The surface covered by this antibody Fv lies along the N-terminal helix of a DNA-packaging protein from Anaerococcus and extends to a nearby loop and the start of another helix. It mixes charged and polar side chains with exposed hydrophobic ones. The target shown may be just one domain of the protein.

Target sequence: MKNAEKIDSLTTLVKQREGILNSVQDEYIKAIVEGVIKELEKQHGISVNLDDMDIFMLIVDMASFRYSNRDSIEGFPKHLEYRLRNFYINKSNDIEGE

Starting antibody: VH: QVQLLESGAELARPGASVKLSCKASGYTFTVYWMQWVRQRPGQGLEWIGAIFPDSGKTRYSQKFKGKATLTADTSSSTASMQLSSLASEDSAVYYCARSLLYIDYWGQGTSVTVSS VL: DIQMTQSPSSLSASLGGKVTITCKANQDISKELAWYQHKPGKGPRLLIYYAKKLESGISSRFSGSGSGRDYSFSISNLEPEDAATYYCLQDKGDPPTFGGGTKLEIK

Here is the predicted structure of the unmutated complex.
């Protein structure tokens, strides 16, 4: 329930980062946000906690990249790959559950 | 600096309506949900509902459906709550509070007194 | 609705002491719980979110712990300004719900 509200905030943050002033693409951007969350969980093994500001802003950055590069099949730039790697290493070393 | 400036105290008769306002500053108004919470005299806190200013999407506690109506005006960064059909049970302090991940900032509250 | 049972409803403690307040949910809330301080005439203040994470600018004298249904909040090295009412809030379920509050008095 609360996660749906955070996804609304994520969508609006992506819109603001991309300079989008209307709601025409809201469902498309929301789908990108949800796809990034799935990518973090399935491809990177990160249990996404939307109460974690670091993961929250990573999702914004990844989704903004996907939106800006929607016609490309390229991977994420190096700075995003390093942030992903740091989350993976930290989560893999975390003995205490979230 | 984040501020949530709530409107002044309200005195109303039973059956009337009041509109409470909450003016936000110091942050991006459209990104945060605005929550509304009340505290009746000698009681704890009760969640009323929330609005997302970018879309106008609302959520309401079942108890407050038909009692509270939430709106937001993005041009003035103001969230509002209209309370209708006021009864003595609606005498309380009403808070607005913003949330991104969790509720992290609260207004100082607006007192509403309903008396005959 | 998820019910939050907060204990005790009030307590009194000495300066420099430590107190612990509990909230128990009637179902699993997966650490989606926050703790607030409320003083008369002011809005509540966020202290702890996600059961145990300290909000920025809040003293490390405040701490939280717990999982599942059972959560605890502690204040160490009590100071006069800690006199307040404390509330937990769960935000796992719809609607969000508060504990009944704990009024803390400092002797």
């Amino acid at each position: 329930m609360k996660n749906a509200e955070k996804i609304d905030s994520l969508t609006t943050l992506v819109k603001q980062r991309e300079g989008i002033l209307n709601s025409v693409q809201d469902e498309y951007i929301k789908a990108i946000v949800e796809g990034v969350i799935k990518e973090l969980e399935k491809q990177h093994g990160i249990s996404v906690n939307l109460d974690d500001m670091d993961i929250f802003m990573l999702i914004v950055d990844m989704a903004s990249f996907r939106y800006s590069n929607r016609d490309s099949i390229e991977g994420f730039p190096k700075h995003l790959e390093y942030r992903l790697r740091n989350f993976y290493i930290n989560k893999s070393n975390d003995i205490e559950g979230e | 600096q984040v501020q949530l400036l709530e409107s002044g105290a309200e005195l109303a008769r039973p059956g009337a309506s009041v509109k409470l306002s909450c003016k936000a500053s110091g942050y991006t108004f459209t990104v945060y949900w605005m929550q509304w919470v009340r505290q009746r005299p000698g009681q704890g806190l009760e969640w009323i509902g929330a609005i997302f200013p970018d879309s106008g999407k609302t959520r309401y506690s079942q108890k407050f459906k038909g009692k509270a109506t939430l709106t937001a005006d993005t041009s003035s960064s103001t969230a509002s709550m209209q309370l209708s059909s006021l009864a003595s049970e609606d005498s309380a302090v009403y808070y607005c509070a913003r949330s991104l991940l969790y509720i992290d900032y609260w207004g100082q509250g607006t007192s509403v007194t309903v008396s005959s | 609705d998820i019910q939050m049972t907060q204990s005790p409803s009030s307590l009194s403690a000495s300066l420099g002491g430590k107190v612990t307040i509990t909230c128990k949910a009637n179902q699993d809330i997966s650490k989606e719980l926050a703790w607030y301080q409320h003083k008369p005439g002011k809005g509540p203040r966020l202290l702890i979110y996600y059961a145990k994470k300290l909000e920025s600018g809040i003293s490390s004298r405040f701490s939280g712990s717990g999982s599942g249904r059972d959560y605890s909040f502690s204040i160490s090295n009590l100071e006069p300004e800690d006199a307040a009412t404390y509330y937990c809030l769960q935000d796992k379920g719809d609607p969000p719900t508060f504990g009944g509050g704990t009024k803390l008095e400092i002797k």

Structures and changes in binding all come from computer prediction, not from lab measurement. Residues are numbered sequentially along each chain, not by an antibody numbering scheme. Each design makes one mutation in the baseline, the best design up to that point, and is compared with it.

## Heavy-chain Asp54Gly

What happens when heavy-chain Asp54, in CDR-H2, becomes glycine?

The design scores far below the baseline. The aspartate packs against the target's Thr12, hydrogen bonds to it and forms a salt bridge with target Lys15. Glycine has no side chain to do any of this, and the complex can no longer be modelled with confidence. Those contacts seem to outweigh any repulsion between the aspartate and the target's nearby Asp26. The aspartate stays.

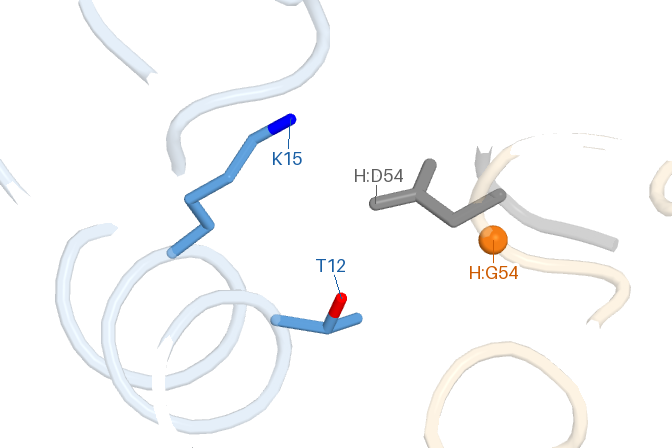
Heavy-chain Asp54Gly beside target Thr12 and Lys15, with the old side chain in gray, the new residue in orange and the target's residues in blue. Each close-up shows one of several predicted models, with close polar atoms joined by dashes; the text counts only contacts that most of the models share.

## Light-chain Tyr50Val

How does Tyr50Val fare in the light chain's CDR-L2?

It comes out about level with the baseline in the prediction. The tyrosine lies against Asn49 and Asp51 in the target's loop, while the smaller valine reaches only Asp51. The contact with Asn49 therefore appears to add little. With nothing gained, the tyrosine is kept.

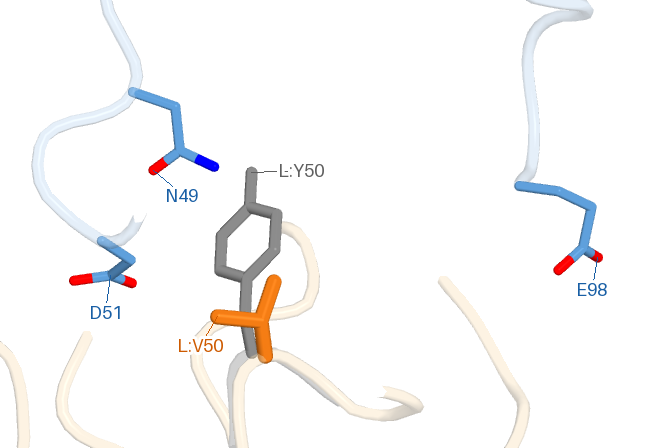
Light-chain Tyr50Val with target Asn49, Asp51 and Glu98.

## Heavy-chain Phe52Tyr

What does the added hydroxyl of heavy-chain Phe52Tyr do?

This design is inferior by the score. The CDR-H2 phenylalanine rests on Asp8, Ser9 and Thr12, along one face of the target's first helix. With tyrosine, the antibody's placement becomes uncertain. The ring may sit too snugly to accept a hydroxyl, which needs both room and a hydrogen-bonding partner. The baseline is unchanged.

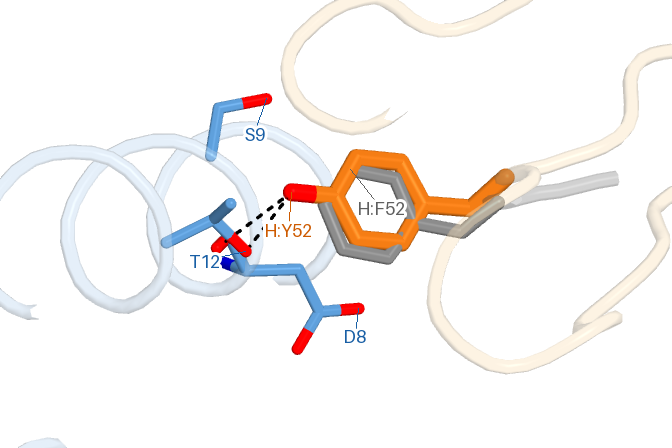
Heavy-chain Phe52Tyr with target Asp8, Ser9 and Thr12.

## Heavy-chain Val31Pro

How does proline compare with valine at heavy-chain position 31, in CDR-H1?

Val31Pro is predicted to bind more tightly. The valine hydrogen bonds through its backbone to the target's Ser9 and packs on Leu13. Proline keeps both interactions and also lies against target Thr12 and Gln16. Its ring plausibly fits this stretch of helix more fully, and may steady the loop by restricting the backbone.

Contacts shift elsewhere too. Light-chain Glu32 now touches target Asp51, light-chain Asp91 gains a backbone hydrogen bond with target Met1, and light-chain Tyr50 no longer packs on target Asn49. This design becomes the baseline.

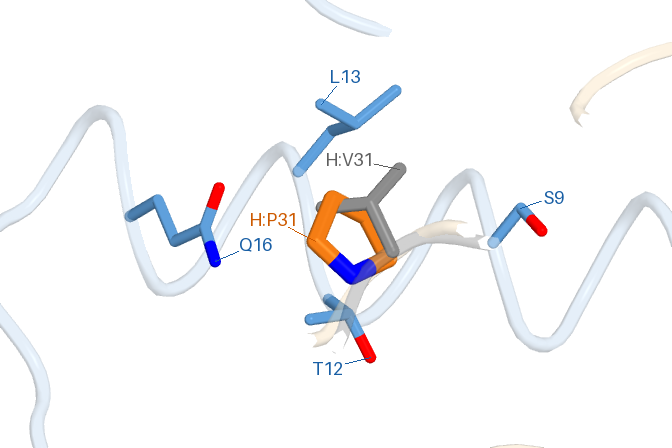
Heavy-chain Val31Pro with target Ser9, Thr12, Leu13 and Gln16.

## Heavy-chain Arg59Tyr

What follows from replacing heavy-chain Arg59, in CDR-H2, with tyrosine?

The design falls far behind in the prediction. Arginine lies against the target's Glu5 and forms a salt bridge with it. Tyrosine brings a stiff, uncharged ring in place of a flexible, positive side chain, and no reliable binding arrangement emerges. The lost charge pair is a likely cause, perhaps compounded by a poor fit of the ring. Arginine is retained.

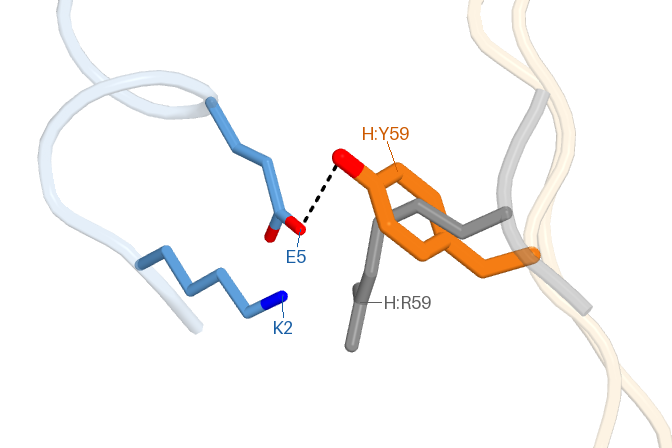
Heavy-chain Arg59Tyr with target Lys2 and Glu5.

## Heavy-chain Phe52Trp

What is the effect of a larger aromatic ring, as in heavy-chain Phe52Trp?

By the score, it is far inferior to the baseline. Phenylalanine packs on the target's Asp8, Ser9 and Thr12, whereas the tryptophan design has no well-defined position on the target. Together with the tyrosine result, this suggests that there is little spare room between the loop and the helix. Phenylalanine remains.

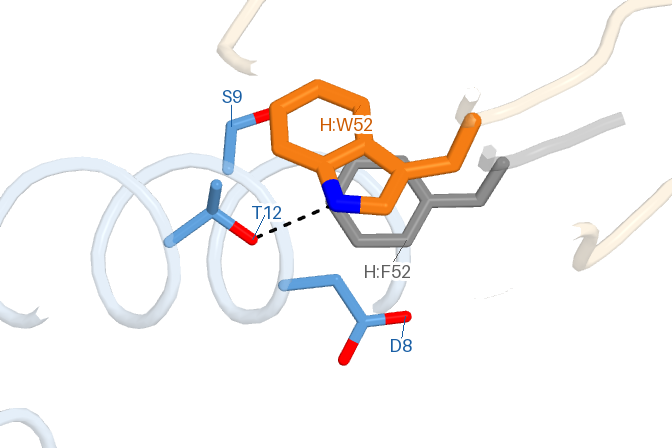
Heavy-chain Phe52Trp with target Asp8, Ser9 and Thr12.

## Heavy-chain Arg59Ser

How does a small polar residue do at heavy-chain position 59?

Arg59Ser scores below the baseline. Serine is short and neutral, and makes no lasting contact with the target, so both the packing and the salt bridge with target Glu5 disappear. The drop is smaller than with tyrosine, possibly because serine leaves a gap without adding awkward bulk. The mutation is set aside.

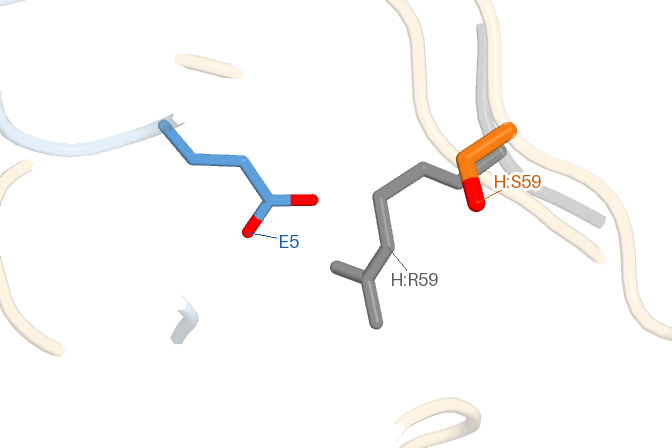
Heavy-chain Arg59Ser with target Glu5.

## Light-chain Lys52Tyr

What comes of Lys52Tyr in the light chain's CDR-L2?

Predicted binding is essentially unchanged. The lysine only grazes Glu96 and Gly97, near the target's C-terminus, and the tyrosine has no consistent contact with the target. A position so far out on the rim apparently contributes little with either side chain. The baseline keeps its lysine.

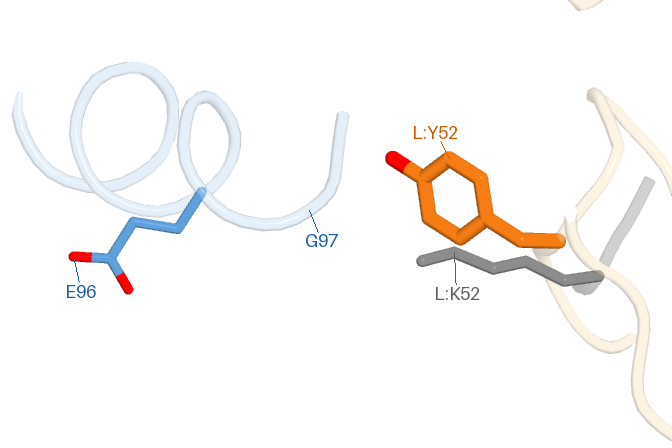
Light-chain Lys52Tyr with target Glu96 and Gly97.

## Heavy-chain Phe52Tyr revisited

How does heavy-chain Phe52Tyr fare now that the baseline carries heavy-chain Pro31?

It comes out far behind in the prediction. Once more, exchanging the ring that rests on target Asp8, Ser9 and Thr12 leaves the structure of the complex in doubt. Tyrosine is disfavored in both backgrounds, which supports the idea of a close fit around phenylalanine. The baseline stands.

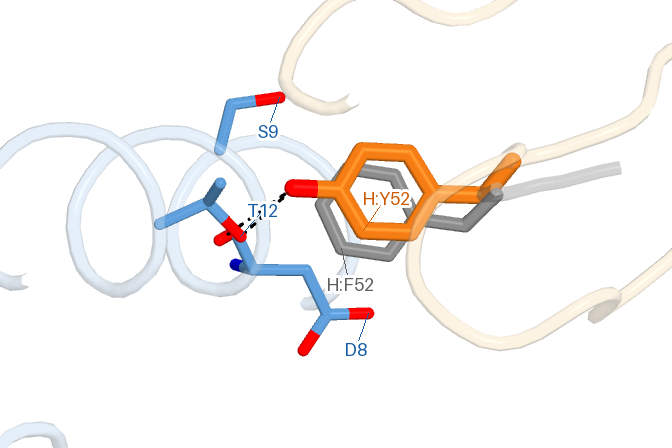
Heavy-chain Phe52Tyr with target Asp8, Ser9 and Thr12.

## Heavy-chain Pro31Asn

What happens if heavy-chain Pro31 gives way to asparagine?

The design is predicted to bind far more weakly. Proline covers the target's Thr12, Leu13 and Gln16 while its backbone hydrogen bonds to Ser9. With asparagine, the antibody finds no dependable placement. A polar amide is probably a poor partner for the hydrophobic Leu13, and it also lacks proline's backbone restraint. Proline is kept.

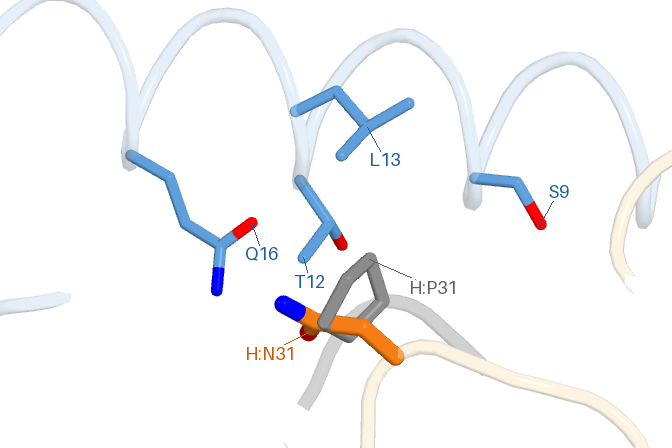
Heavy-chain Pro31Asn with target Ser9, Thr12, Leu13 and Gln16.

## Heavy-chain Arg59Ala

Where does heavy-chain Arg59Ala stand against the baseline?

It is inferior by the score. Like serine, alanine cannot reach the target's Glu5, and it has no steady partner elsewhere on the target. Aromatic, small polar and small nonpolar replacements all fall short, which points to the value of a long, positively charged side chain here. Arginine stays in place.

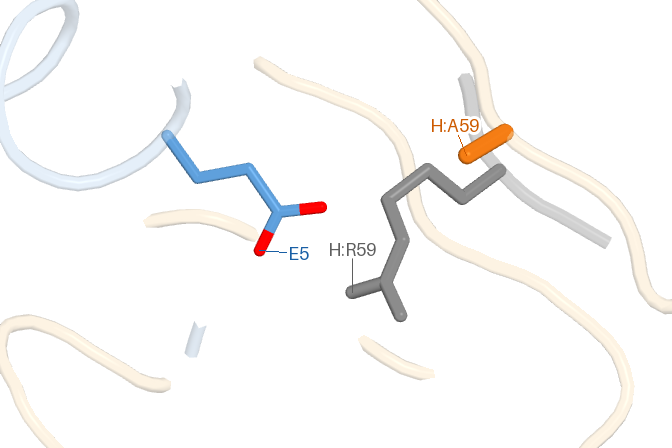
Heavy-chain Arg59Ala with target Glu5.

## Heavy-chain Pro31Ala

What does alanine do in place of heavy-chain Pro31?

Pro31Ala comes out behind in the prediction. Alanine preserves the backbone hydrogen bond to the target's Ser9 and the packing on Thr12 and Leu13, but does not reach Gln16. Heavy-chain Thr30 also loses its hydrogen bond to that glutamine, and a new salt bridge between light-chain Lys53 and target Asp52 does not make up the difference.

Nonpolar alanine costs less than asparagine, yet proline outscores both, as it does valine. Its ability to engage target Gln16 from a rigid backbone may be the reason, and it remains in the baseline.

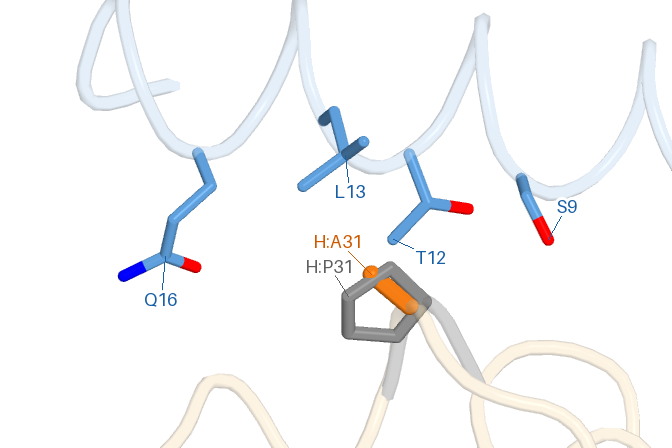
Heavy-chain Pro31Ala with target Ser9, Thr12, Leu13 and Gln16.

## Heavy-chain Asp54Ser

How does serine compare with aspartate at heavy-chain position 54?

Asp54Ser scores far below the baseline. Serine could in principle hydrogen bond to the target's Thr12, but it is shorter than aspartate and has no charge to pair with target Lys15. As with glycine, the modelled complex is unreliable. Polarity alone seems insufficient here, and the aspartate is retained.

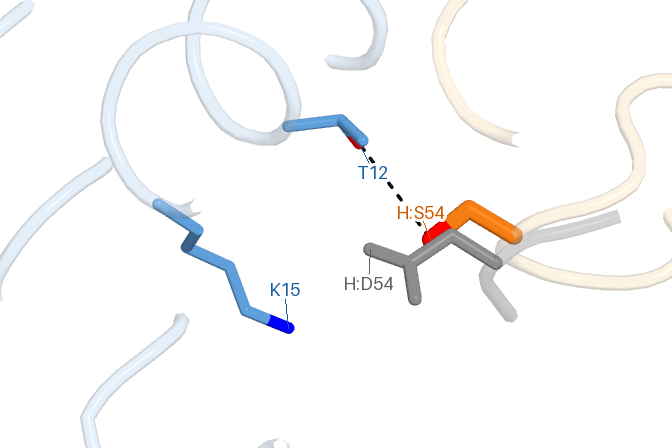
Heavy-chain Asp54Ser with target Thr12 and Lys15.

## Light-chain Asp91Thr

What is the result of Asp91Thr in the light chain's CDR-L3?

Much weaker binding is predicted. In the starting design this aspartate forms a salt bridge with the target's Lys2. In the current baseline it instead packs on target Met1 and hydrogen bonds to that residue's backbone through both its side chain and its own backbone.

The threonine design cannot be placed confidently on the target. A neutral, branched side chain is probably less suited than a carboxylate to holding the target's N-terminal tip. The mutation is not carried forward.

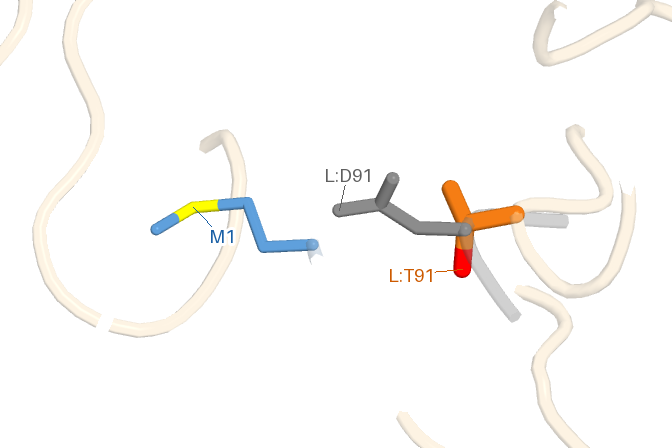
Light-chain Asp91Thr with target Met1, the variant laid onto the earlier design's pose.

## Heavy-chain Asp54Gly revisited

What does heavy-chain Asp54Gly do in a baseline that includes heavy-chain Pro31?

Again it is far inferior by the score. Removing the side chain takes away the hydrogen bond to target Thr12 and the salt bridge with target Lys15, and the binding arrangement is left unresolved. The proline's added packing on the same helix apparently cannot compensate. The baseline is left as it is.

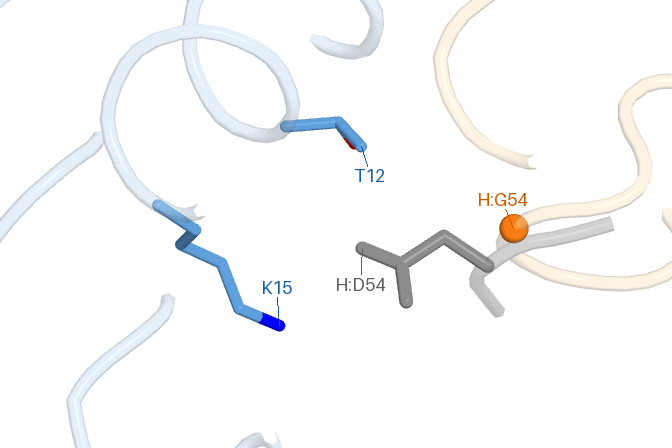
Heavy-chain Asp54Gly with target Thr12 and Lys15.

## Heavy-chain Leu101Ile

How does heavy-chain Leu101Ile, a swap between isomers in CDR-H3, turn out?

It scores above the baseline. Leucine and isoleucine both pack on the target's Lys6, Asp51, Met53 and Phe56, so the contacts do not explain the gain. Isoleucine branches closer to the backbone, which might steady the loop or fit Met53 and Phe56 more closely. The mutation joins heavy-chain Pro31 in the new baseline.

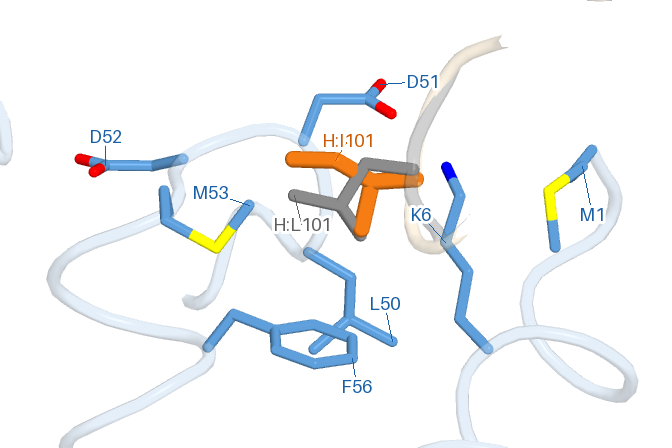
Heavy-chain Leu101Ile with target Met1, Lys6, Leu50, Asp51, Asp52, Met53 and Phe56.

## Heavy-chain Leu100Gly

What happens when the neighboring heavy-chain Leu100 becomes glycine?

The prediction puts this design far behind. In the baseline, the leucine packs on the target's Leu13, Met53 and Phe56, a hydrophobic patch spanning two helices. With glycine, no convincing complex is modelled. The mutation probably leaves that patch uncovered and loosens CDR-H3 as well. Leucine is kept.

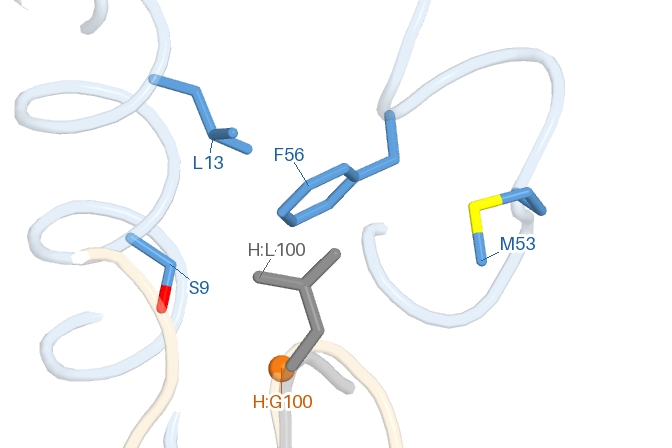
Heavy-chain Leu100Gly with target Ser9, Leu13, Met53 and Phe56.

## Heavy-chain Tyr102Arg

What does arginine do in place of heavy-chain Tyr102, also in CDR-H3?

Tyr102Arg is predicted to bind more tightly than the baseline. The tyrosine only brushes the target's Met53, and the arginine only brushes its Met1. Elsewhere, light-chain Gly93 gains a backbone hydrogen bond to target Lys2, while heavy-chain Thr28 stops packing on target Gln16 and heavy-chain Ile101 stops packing on target Lys6.

These contacts give no clear reason for the gain. A positive charge may suit the acidic surroundings of target Asp51, but the arginine forms no salt bridge with the target, and the effect could be indirect. This design becomes the baseline.

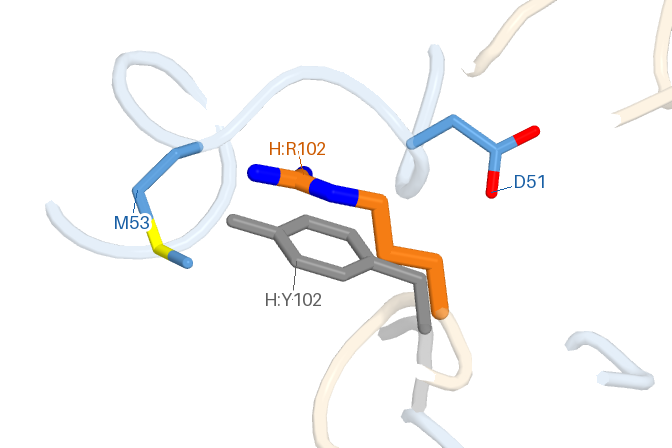
Heavy-chain Tyr102Arg with target Asp51 and Met53.

## What the target asks of a binder

The best design overall carries heavy-chain Val31Pro, Leu101Ile and Tyr102Arg, with the light chain unchanged. It scores far above the starting design, and its interface is predicted with confidence.

Final antibody: VH: QVQLLESGAELARPGASVKLSCKASGYTFTPYWMQWVRQRPGQGLEWIGAIFPDSGKTRYSQKFKGKATLTADTSSSTASMQLSSLASEDSAVYYCARSLIRIDYWGQGTSVTVSS VL: DIQMTQSPSSLSASLGGKVTITCKANQDISKELAWYQHKPGKGPRLLIYYAKKLESGISSRFSGSGSGRDYSFSISNLEPEDAATYYCLQDKGDPPTFGGGTKLEIK

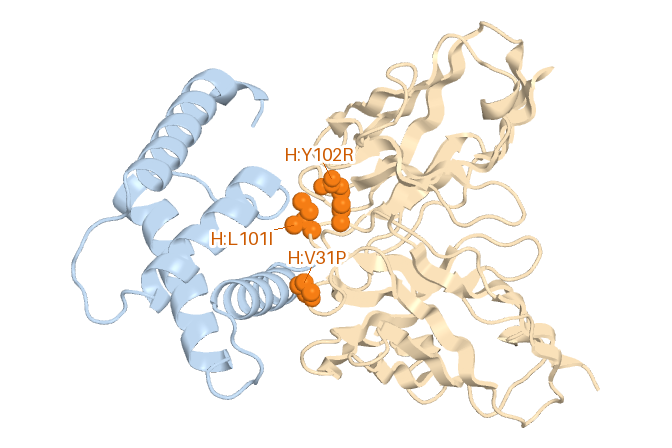
The final complex, with the target in pale blue, the antibody in pale orange and the side chains that differ from the start as orange spheres.

Along the target's first helix, the predictions favor close fit and matched charges. They prefer heavy-chain Pro31 against Thr12, Leu13 and Gln16, and heavy-chain Phe52 against Asp8, Ser9 and Thr12. The target's Lys15 is best met by the negative heavy-chain Asp54, and its Glu5 by the long, positive heavy-chain Arg59. Heavy-chain Thr30, Trp33 and Lys57 also contact this helix, though their importance is untested.

On the patch formed by target Leu13, Met53 and Phe56, the predictions favor branched hydrophobic side chains, namely heavy-chain Leu100 and Ile101. Arginine is preferred to tyrosine at heavy-chain position 102 for reasons that remain unclear, and light-chain Asp91 is favored at the target's N-terminus. Light-chain positions 50 and 52 tolerate the substitutions tried without gaining from them.

The predictions argue against neutralizing heavy-chain Asp54, heavy-chain Arg59 or light-chain Asp91. They also disfavor enlarging the ring at heavy-chain position 52, trading the proline at heavy-chain position 31 for a smaller or polar residue, and stripping the side chain from heavy-chain Leu100.